# A nanobody interface with rice germin-like protein 8-14

One glutamine on a loop of the target, germin-like protein 8-14 from Oryza sativa subsp. japonica, meets three tyrosines of the starting nanobody. The structures and binding outcomes described here are all computed predictions, not measurements.

Target sequence: LTQDFCVADLTCSDTPAGYPCKASVGAGDFAYHGLAAAGNTSNLIKAAVTPAFVGQFPGVNGLGISAARLDIAVGGVVPLHTHPAASELLFVTQGTVAAGFITSSSNTVYTRTLYAGDIMVFPQGLLHYQYNAGQSAAVALVAFSGPNPGLQITDYALFANNLPSAIVEKVTFLDDAQVKKLKSVLGGSG

Starting nanobody: AVQLQASGGGFVQPGGSLRLSCAASGFTSGIYATGWFRQAPGKEREFVSYIDNLWGYSYYEDSVKGRFTISRDNSKNTVYLQMNSLRAEDTATYYCAAKTTDSASYSAYQYWGQGTQVTVSS

A model of the two together, with the target as the first chain:
């Protein structure tokens, strides 16, 4: 930015470089209250990601940061996914989180068990996960090195779209019945 | 092409409830998020709520927070808007819409359903 801020004007079309600036701003444009409430973990993965990206928090536009809240019930998992547009810094505020990422150069898995007060980084573009290995609900704050980190979830990429079942079978070595069952669970076709 | 069909509108007294449905058909695999918009006569269309297709995160315009709940049934490709504690100012034609990108701009919603009328009057 060439000025102190550019609060996103979501009524205007965006570009890959960001959103146009609002003509007038107030103090409320620089604070966001939506992360105060816990996300709903009554779901298949027993986890919730509550975003504070530029769409929810227009004040971050052009500042090179955004945030989210992770809520992970006992045994819940944020599945293997990537953020194409940002690195991630995770700060555990409550409970225990087992997390890891997988390198692109050597397919090496780096894992760590994190307790309240611990931090971990997930480099931009790398596959990573967070799992609640503890005995109580886990909560983490995450920060991103961009206004919207993007998202690809590995199981959705395989089973929650129309990628042909034959291709999925060839690359995973799963049989046709297994692939079609997973597509049924995750809403895929093909 | 994505086809969206909104339904569930009707007449209700203040304080009452309605549940709107948005059924998607056709090529639905590219939908990033489904949202609800509303337009009262003589007014501009305004954003109400959305739900994304990845984490299932929901977001609400301030005037409906706590009264409206958006949800998704993936097995039916249907998004619901549960509207409680309805007020006269909620009277509008309600539209569901879908976008295929993660842009936060309201102009990113490129696929629109037919409207369903909600009338809140004593």
């Amino acid at each position: 930015l060439t000025q102190d801020f550019c609060v996103a004007d979501l009524t205007c079309s965006d570009t890959p470089a960001g959103y146009p600036c609002k003509a007038s701003v107030g103090a409320g444009d620089f604070a966001y209250h939506g992360l105060a409430a816990a996300g709903n973990t009554s779901n298949l993965i027993k986890a919730a990601v509550t975003p504070a990206f530029v769409g929810q928090f227009p004040g971050v536009n052009g500042l090179g940061i955004s945030a989210a809240r992770l809520d992970i019930a006992v045994g819940g998992v944020v599945p293997l996914h990537t953020h194409p547009a940002a690195s991630e810094l995770l700060f555990v505020t409550q409970g225990t989180v087992a997390a890891g990422f997988i390198t692109s150069s050597s397919n090496t898995v780096y894992t760590r068990t994190l307790y309240a007060g611990d931090i971990m980084v997930f480099p931009q573009g790398l596959l990573h996960y967070q799992y609640n290995a503890g005995q109580s609900a886990a909560v983490a704050l995450v920060a991103f090195s961009g206004p919207n980190p993007g998202l690809q979830i590995t199981d959705y990429a395989l089973f929650a779209n129309n990628l042909p079942s034959a291709i999925v079978e060839k690359v995973t070595f799963l049989d046709d019945a297994q692939v079609k069952k997973l597509k049924s669970v995750l809403g895929g076709s093909g | 092409a994505v086809q969206l069909q909104a339904s569930g509108g009707g007449f209700v007294q203040p304080g009452g409830s309605l549940r709107l449905s948005c059924a998607a058909s056709g090529f639905t695999s590219g939908i990033y998020a489904t949202g609800w918009f509303r337009q009262a006569p003589g007014k501009e269309r305004e954003f109400v709520s959305y739900i994304d297709n990845l984490w299932g995160y929901s977001y609400y315009e301030d005037s409906v927070k706590g009264r409206f709940t958006i949800s998704r049934d993936n097995s039916k490709n249907t998004v619901y808007l549960q509207m409680n504690s309805l007020r006269a100012e909620d009277t509008a034609t309600y539209y569901c819409a879908a976008k295929t990108t993660d842009s936060a701009s309201y102009s990113a919603y490129q696929y629109w359903g037919q409207g369903t009328q909600v009338t809140v009057s004593s």

Numbering is sequential along each chain and follows no antibody scheme. The glutamine is target Gln56, and its partners are Tyr50, Tyr57 and Tyr59 in CDR2, the binder's second binding loop. Nearby, binder Leu54 and Trp55 rest on a largely nonpolar surface around target Leu151. Binder residues 102 to 107, in CDR3, form hydrogen bonds with target Asn148 and the stretch from Leu10 to Tyr19. Each step makes substitutions in the running best, initially this design.

## CDR3 and the CDR1 periphery

Step 1, T28I/S107R/Y109F, is predicted to bind about as well as the running best and is not kept. Binder Ser107 forms a hydrogen bond with target Ser13, whereas the longer arginine bonds to the backbone of target Thr11 and lies against Thr11 and Cys12. Binder positions 28 and 109 make no lasting contact before or after, and some CDR2 packing is rearranged.

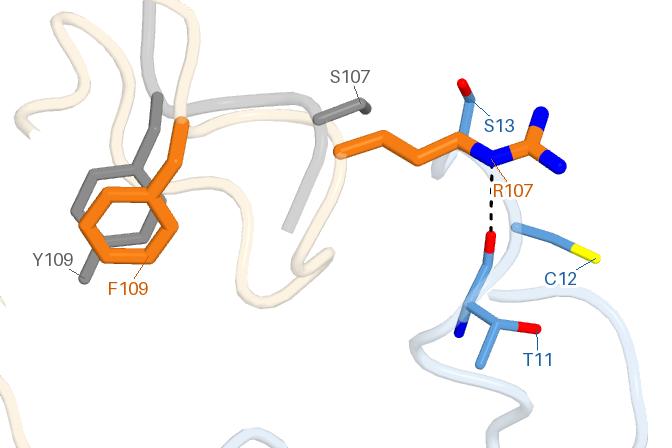
S107R/Y109F is shown near target Thr11, Cys12 and Ser13, with old side chains gray, new ones orange and target residues blue. The close-ups each come from a single predicted structure, whose polar contacts are dashed; the description keeps to bonds found in a majority of the models.

In step 2, the modelled interface of F27Y/D102L/S103Q is far worse than that of the running best. The variant cannot be placed reliably, so its contacts are unknown. Beforehand, binder Phe27 only grazes target Asn162, while binder Asp102 and Ser103 hydrogen-bond to target Asn148 and Asp14. Leucine's side chain cannot form such a bond, and glutamine may be too long to replace serine.

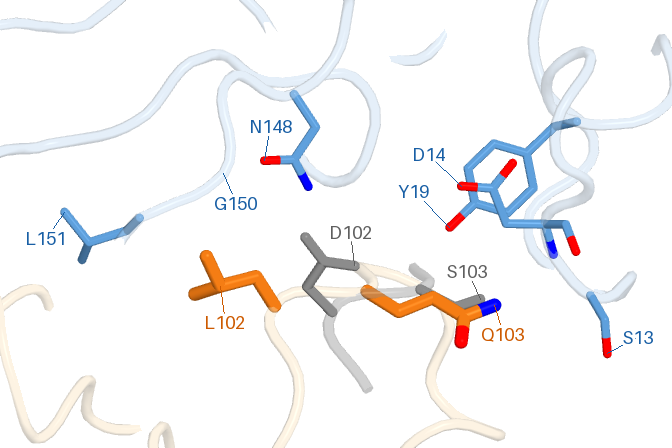
D102L/S103Q is shown with target Asp14, Tyr19, Asn148 and their neighbors.

In step 3, F27L/A104M leaves the binder's predicted hold far looser, with no dependable binding geometry. Binder Ala104 sits against target Tyr19 and bonds to it through the backbone. Methionine may be too large for so close an approach, although its effect is not separated from that of F27L.

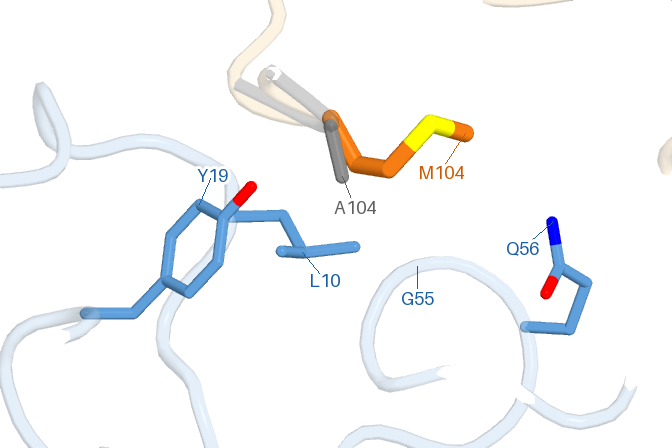
A104M is shown among target Leu10, Tyr19, Gly55 and Gln56.

The G30S/S107R variant of step 4 is expected to gain slightly in affinity and becomes the running best. Binder Arg107 again trades the bond with target Ser13 for one with the Thr11 backbone, and it lies along target residues 11 to 13. Binder position 30 has no stable contact in either form. Because S107R also appears in the neutral first step, the gain cannot be assigned to arginine alone.

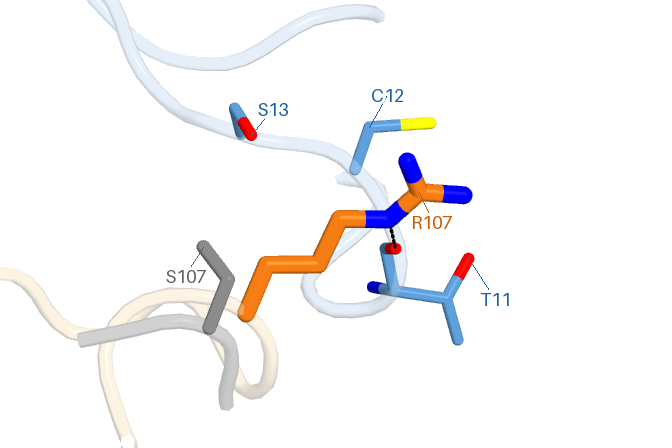
S107R is shown beside target Thr11, Cys12 and Ser13.

Step 5, Y32R/Q110D, is predicted to bind better than the running best and is carried forward. Neither binder position holds a steady contact before or after, although binder Trp55 gains packing against target Pro149. The new charges might influence loop shape or longer-range electrostatics, but the contacts offer no direct explanation.

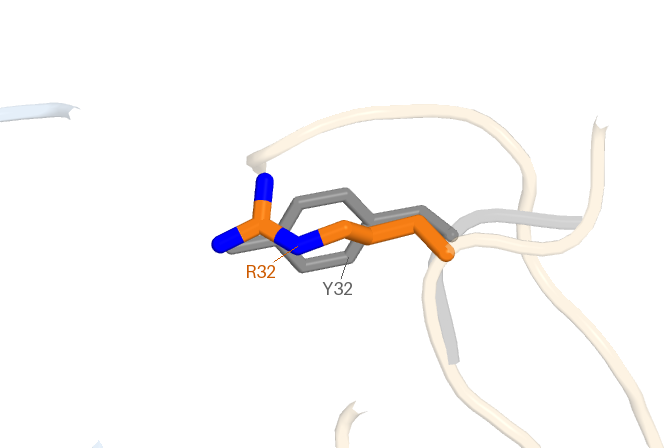
The binder's Y32R substitution is shown, with no target residue close enough to draw.

## CDR2 and the neighboring loops

In step 6, the computed interface of L54Y/S103G/R107S is far poorer than that of the running best, and its geometry is uncertain. Three contacts are at stake: binder Leu54 with target Leu151, binder Ser103 with target Asp14, and binder Arg107 with target Thr11 and Cys12. Tyrosine adds bulk, glycine removes a hydroxyl and frees the backbone, and serine shortens the reach. Any of these could contribute.

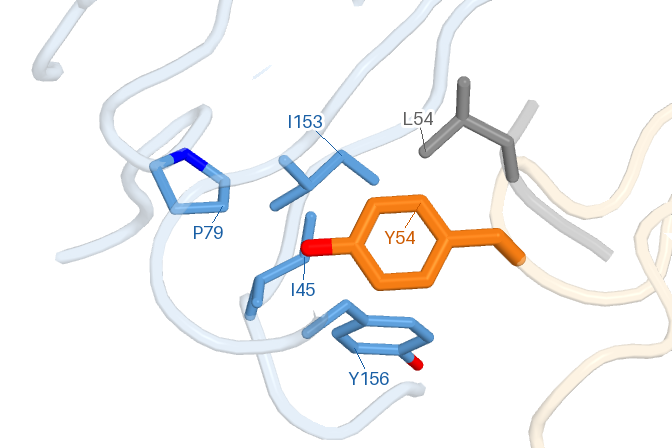
L54Y is shown near target Ile45, Pro79, Ile153 and Tyr156, with the old binder overlaid on the new pose.

In step 7, T28I/G56I leaves the modelled hold about as it was, and the running best stands. Neither binder position engages the target before or after, so the added nonpolar bulk apparently finds nothing to cover.

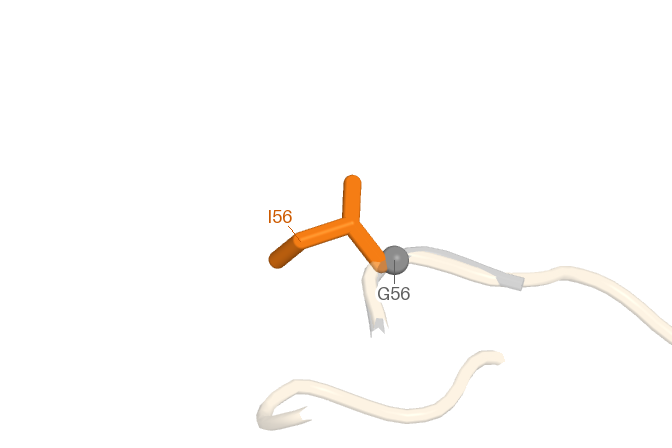
G56I is shown, with no target residue within drawing range.

The T28I/N53F variant of step 8 is expected to roughly keep the affinity of the running best and is not adopted. Neither the old nor the new residues make a persistent contact. Binder Leu54, next to the new phenylalanine, picks up packing against target Tyr156 without evident benefit.

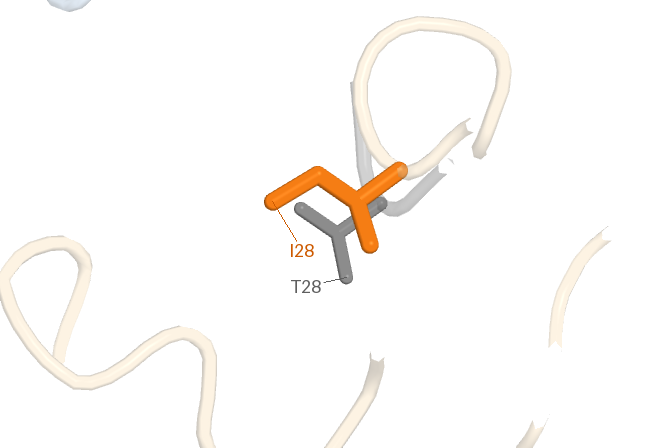
T28I is shown, with no target residue near enough to include.

Step 9, A104P/R107S, is predicted to bind far worse than the running best. Binder Pro104 still touches target Tyr19 and also reaches Gly55, but the backbone hydrogen bond to Tyr19 disappears. Binder Ser107 returns to target Ser13, and CDR2 packing shifts. Proline, which lacks an amide hydrogen and constrains the backbone, is the likelier cause, since the exchange of serine for arginine accompanies little change in steps 1 and 4.

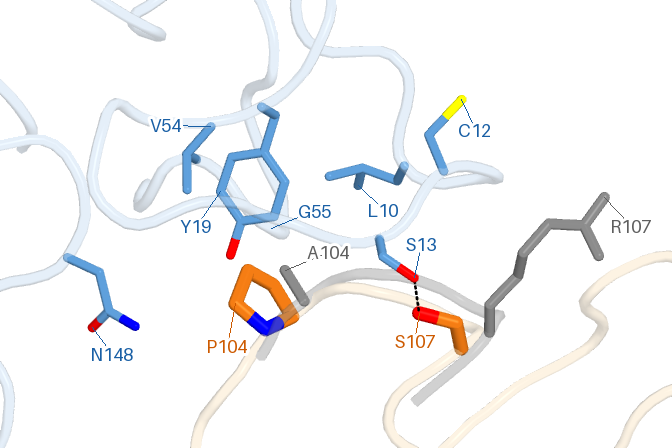
A104P/R107S is shown with target residues including Cys12, Ser13, Tyr19 and Gly55.

In step 10, the predicted interface of W55I/Y59N/S105N falls far below that of the running best, and no trustworthy placement emerges. Beforehand, binder Trp55 spans target Val49, Phe53, Pro149 and Leu151, binder Tyr59 rests on target Tyr32 and Gln56, and binder Ser105 bonds to the backbone of target Cys12. Removing two aromatic side chains probably costs packing, and asparagine may not fit where serine does.

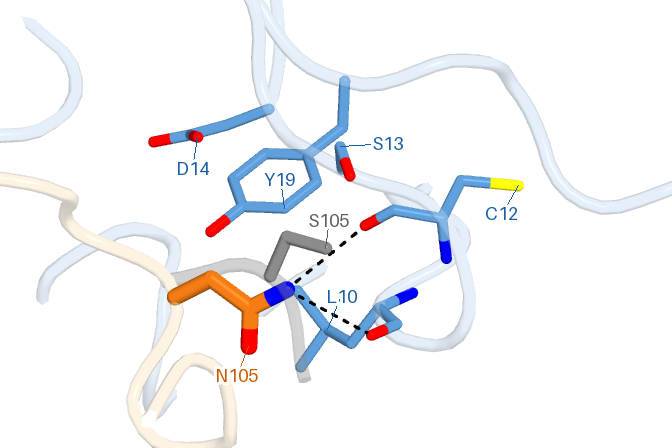
S105N is shown among target Leu10, Cys12, Ser13, Asp14 and Tyr19.

In step 11, Y50L/Y59L loosens the computed hold relative to the running best. Binder position 50 loses its hydrogen bond to target Gln56, while binder Leu59 keeps contact with Gln56 but not with target Tyr32. A new bond from binder Tyr57 to the same glutamine does not make up the difference. Nonpolar character alone seems a poor substitute for tyrosine's ring and hydroxyl.

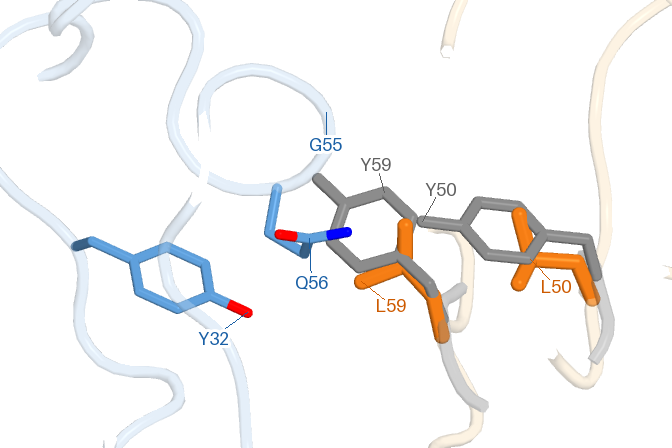
Y50L/Y59L is shown beside target Tyr32, Gly55 and Gln56.

The T28I/A33S/N53F variant of step 12 is expected to gain a little affinity and becomes the running best. None of the three binder positions contacts the target steadily, before or after. The only difference from the neutral step 8 is A33S, which points to binder Ser33 as the source of the small gain in this background. The contacts do not show why.

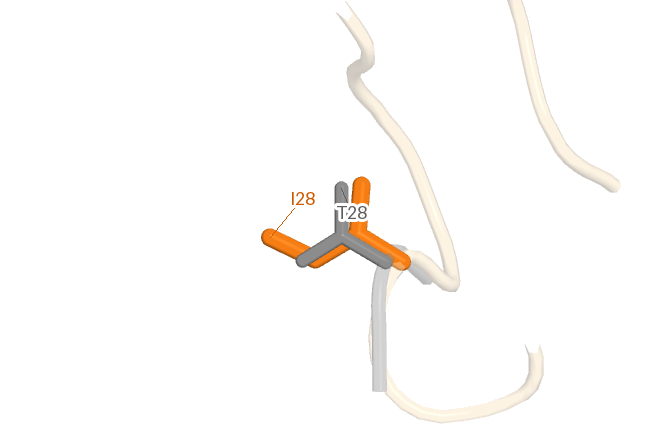
T28I is shown, with no target residue close enough to appear.

## The nonpolar patch and the CDR3 hydrogen bonds

Step 13, W55H/Y106L, is predicted to bind far more weakly than the running best. Binder His55 retains target Phe53 and Leu151 but loses the tryptophan's contacts with Val49 and Pro149. Binder Leu106 keeps the backbone-to-backbone bond and packing with target Leu10 but no longer touches Thr11. Both smaller side chains cover less of the target, which plausibly explains the loss.

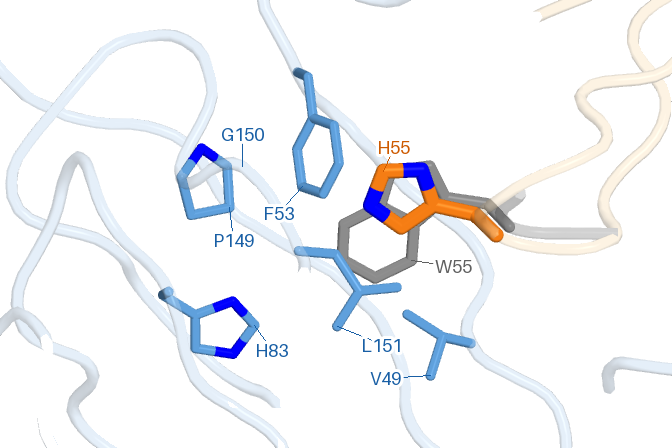
W55H is shown with target Val49, Phe53, Pro149, Leu151 and their neighbors.

In step 14, the modelled interface of W55F/A104D is far worse than that of the running best, with no reliable pose to inspect. Phenylalanine is aromatic but may cover less of the target's nonpolar patch than binder Trp55 does. Aspartate brings charge and bulk to the place where binder Ala104 meets target Tyr19. Either substitution could be responsible.

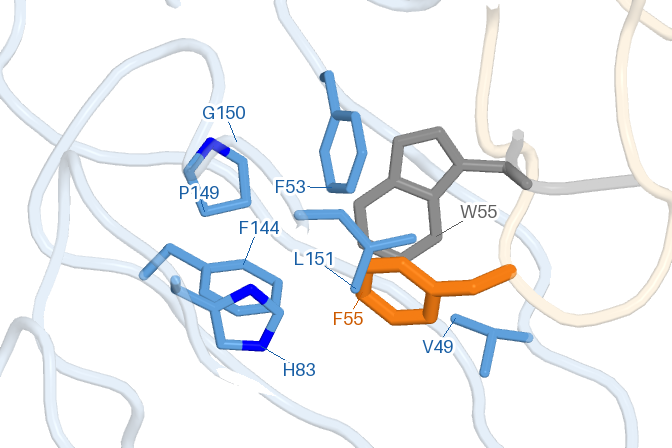
W55F is shown with target residues including Val49, Phe53, Phe144 and Leu151.

In step 15, W55I/S103H/Y106V leaves the predicted hold far looser and the binder's position unresolved. Smaller branched side chains replace the rings that rest on the nonpolar patch and on target Leu10 and Thr11, while a bulky histidine replaces the serine bonded to target Asp14. Every replacement of binder Trp55 accompanies a large loss, which suggests that its broad ring matters, though it is never changed alone.

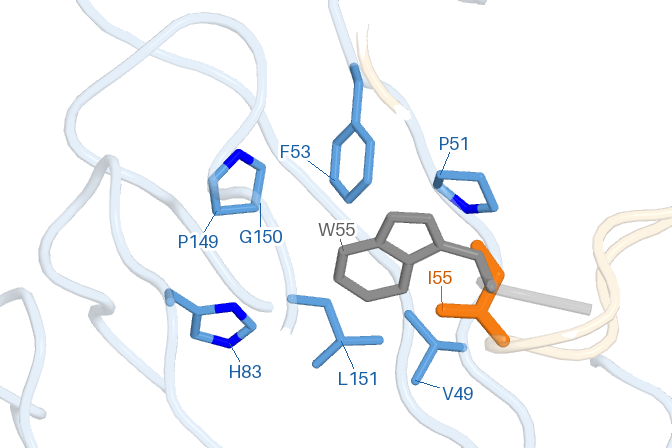
W55I is shown with target residues including Val49, Pro51, Phe53 and Leu151.

The L54Y/S103L/Y106E variant of step 16 is expected to lose a great deal of affinity, and its placement is too doubtful to yield contacts. Leucine cannot reproduce the hydroxyl that binder Ser103 offers target Asp14, and glutamate puts a charge where binder Tyr106 lies against target Leu10. L54Y, shared with step 6, may also disturb packing at target Leu151.

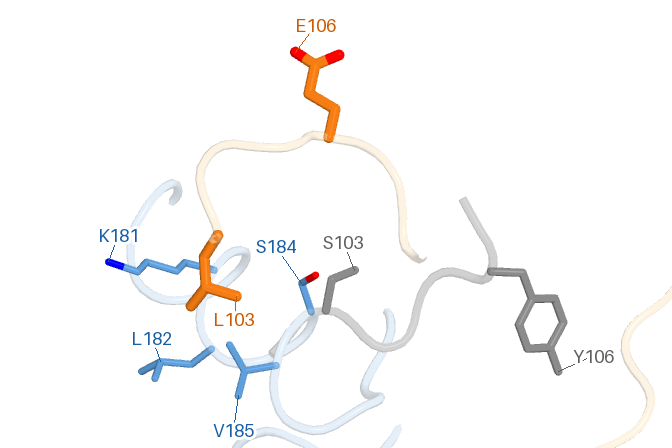
S103L/Y106E is shown near target Lys181, Leu182, Ser184 and Val185, with the old binder overlaid on the new pose.

Step 17, L54F/T101S/D102E, is computed to bind far worse than the running best. Binder Phe54 still meets target Leu151, and binder position 101 remains without steady contact. Binder Glu102, however, only brushes target Asn148, to which aspartate forms a hydrogen bond, and binder Trp55 loses target Pro149. Since the charge is conserved, side-chain length at 102 may matter, although the other substitutions could share the effect.

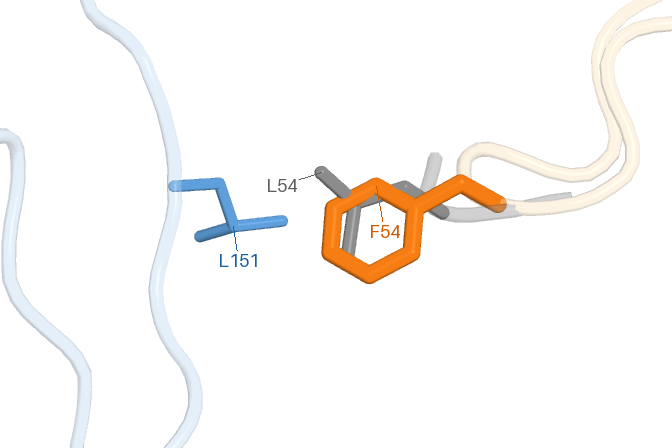
L54F is shown beside target Leu151.

## The surface around target Gln56

In step 18, the predicted interface of Y50S/Y59T is worse than that of the running best. Binder Ser50 does not keep the hydrogen bond to target Gln56, and binder Thr59 scarcely reaches that residue and loses target Tyr32. Both replacements carry hydroxyls, so this result and step 11 together suggest that the site rewards tyrosine's combination of reach, flat surface and polarity.

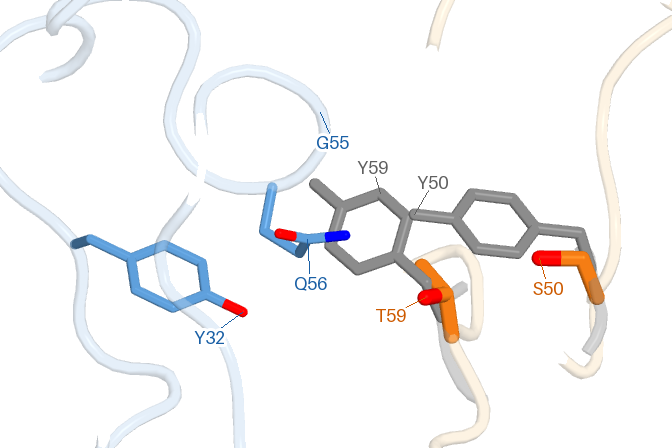
Y50S/Y59T is shown beside target Tyr32, Gly55 and Gln56.

## The whole interface

The best design overall is that of step 12, which carries T28I/G30S/Y32R/A33S/N53F/S107R/Q110D. It is predicted to bind far better than the starting nanobody, with moderate confidence in the modelled interface.

Final design: AVQLQASGGGFVQPGGSLRLSCAASGFISSIRSTGWFRQAPGKEREFVSYIDFLWGYSYYEDSVKGRFTISRDNSKNTVYLQMNSLRAEDTATYYCAAKTTDSASYRAYDYWGQGTQVTVSS

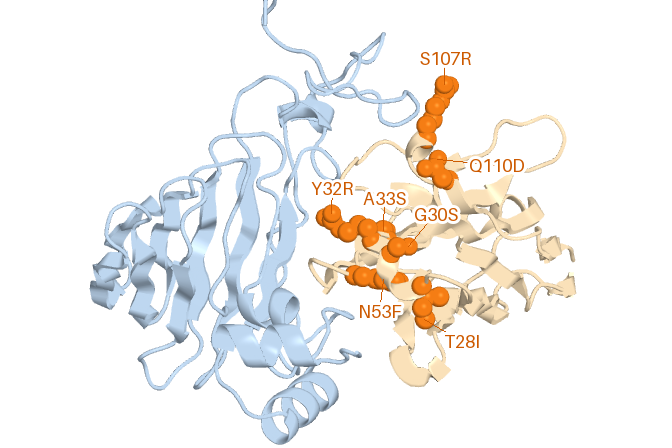
The final complex is shown with the target pale blue, the binder pale orange and the side chains that differ from the start as orange spheres.

Of the substituted binder residues, only Arg107 contacts the target steadily. The predictions therefore favor preserving the original contact core and varying its periphery, where Ser30, Arg32, Ser33 and Asp110 accompany the gains. Because substitutions come in groups, preferences at single positions remain inferences.

In CDR2, the predictions favor a broad aromatic side chain, binder Trp55, over target Val49, Phe53, Pro149 and Leu151, with the aliphatic binder Leu54 alongside. They also favor tyrosines at binder positions 50 and 59, the first bonding to target Gln56 and the second resting on target Tyr32 and Gln56. Binder Tyr57 adds packing against target Thr50, Pro51 and Gln56 but is never varied.

In CDR3, they favor short side chains that allow close hydrogen bonding: binder Asp102, Ser103, Ala104 and Ser105, paired respectively with target Asn148, Asp14, Tyr19 and the Cys12 backbone. The larger binder Tyr106 and Arg107 then cover target Leu10 to Cys12. The binder changes they disfavor are smaller side chains at 50, 55, 59 and 106, aromatic rings at 54, added bulk from 102 to 105, glycine at 103, and proline or a negative charge at 104.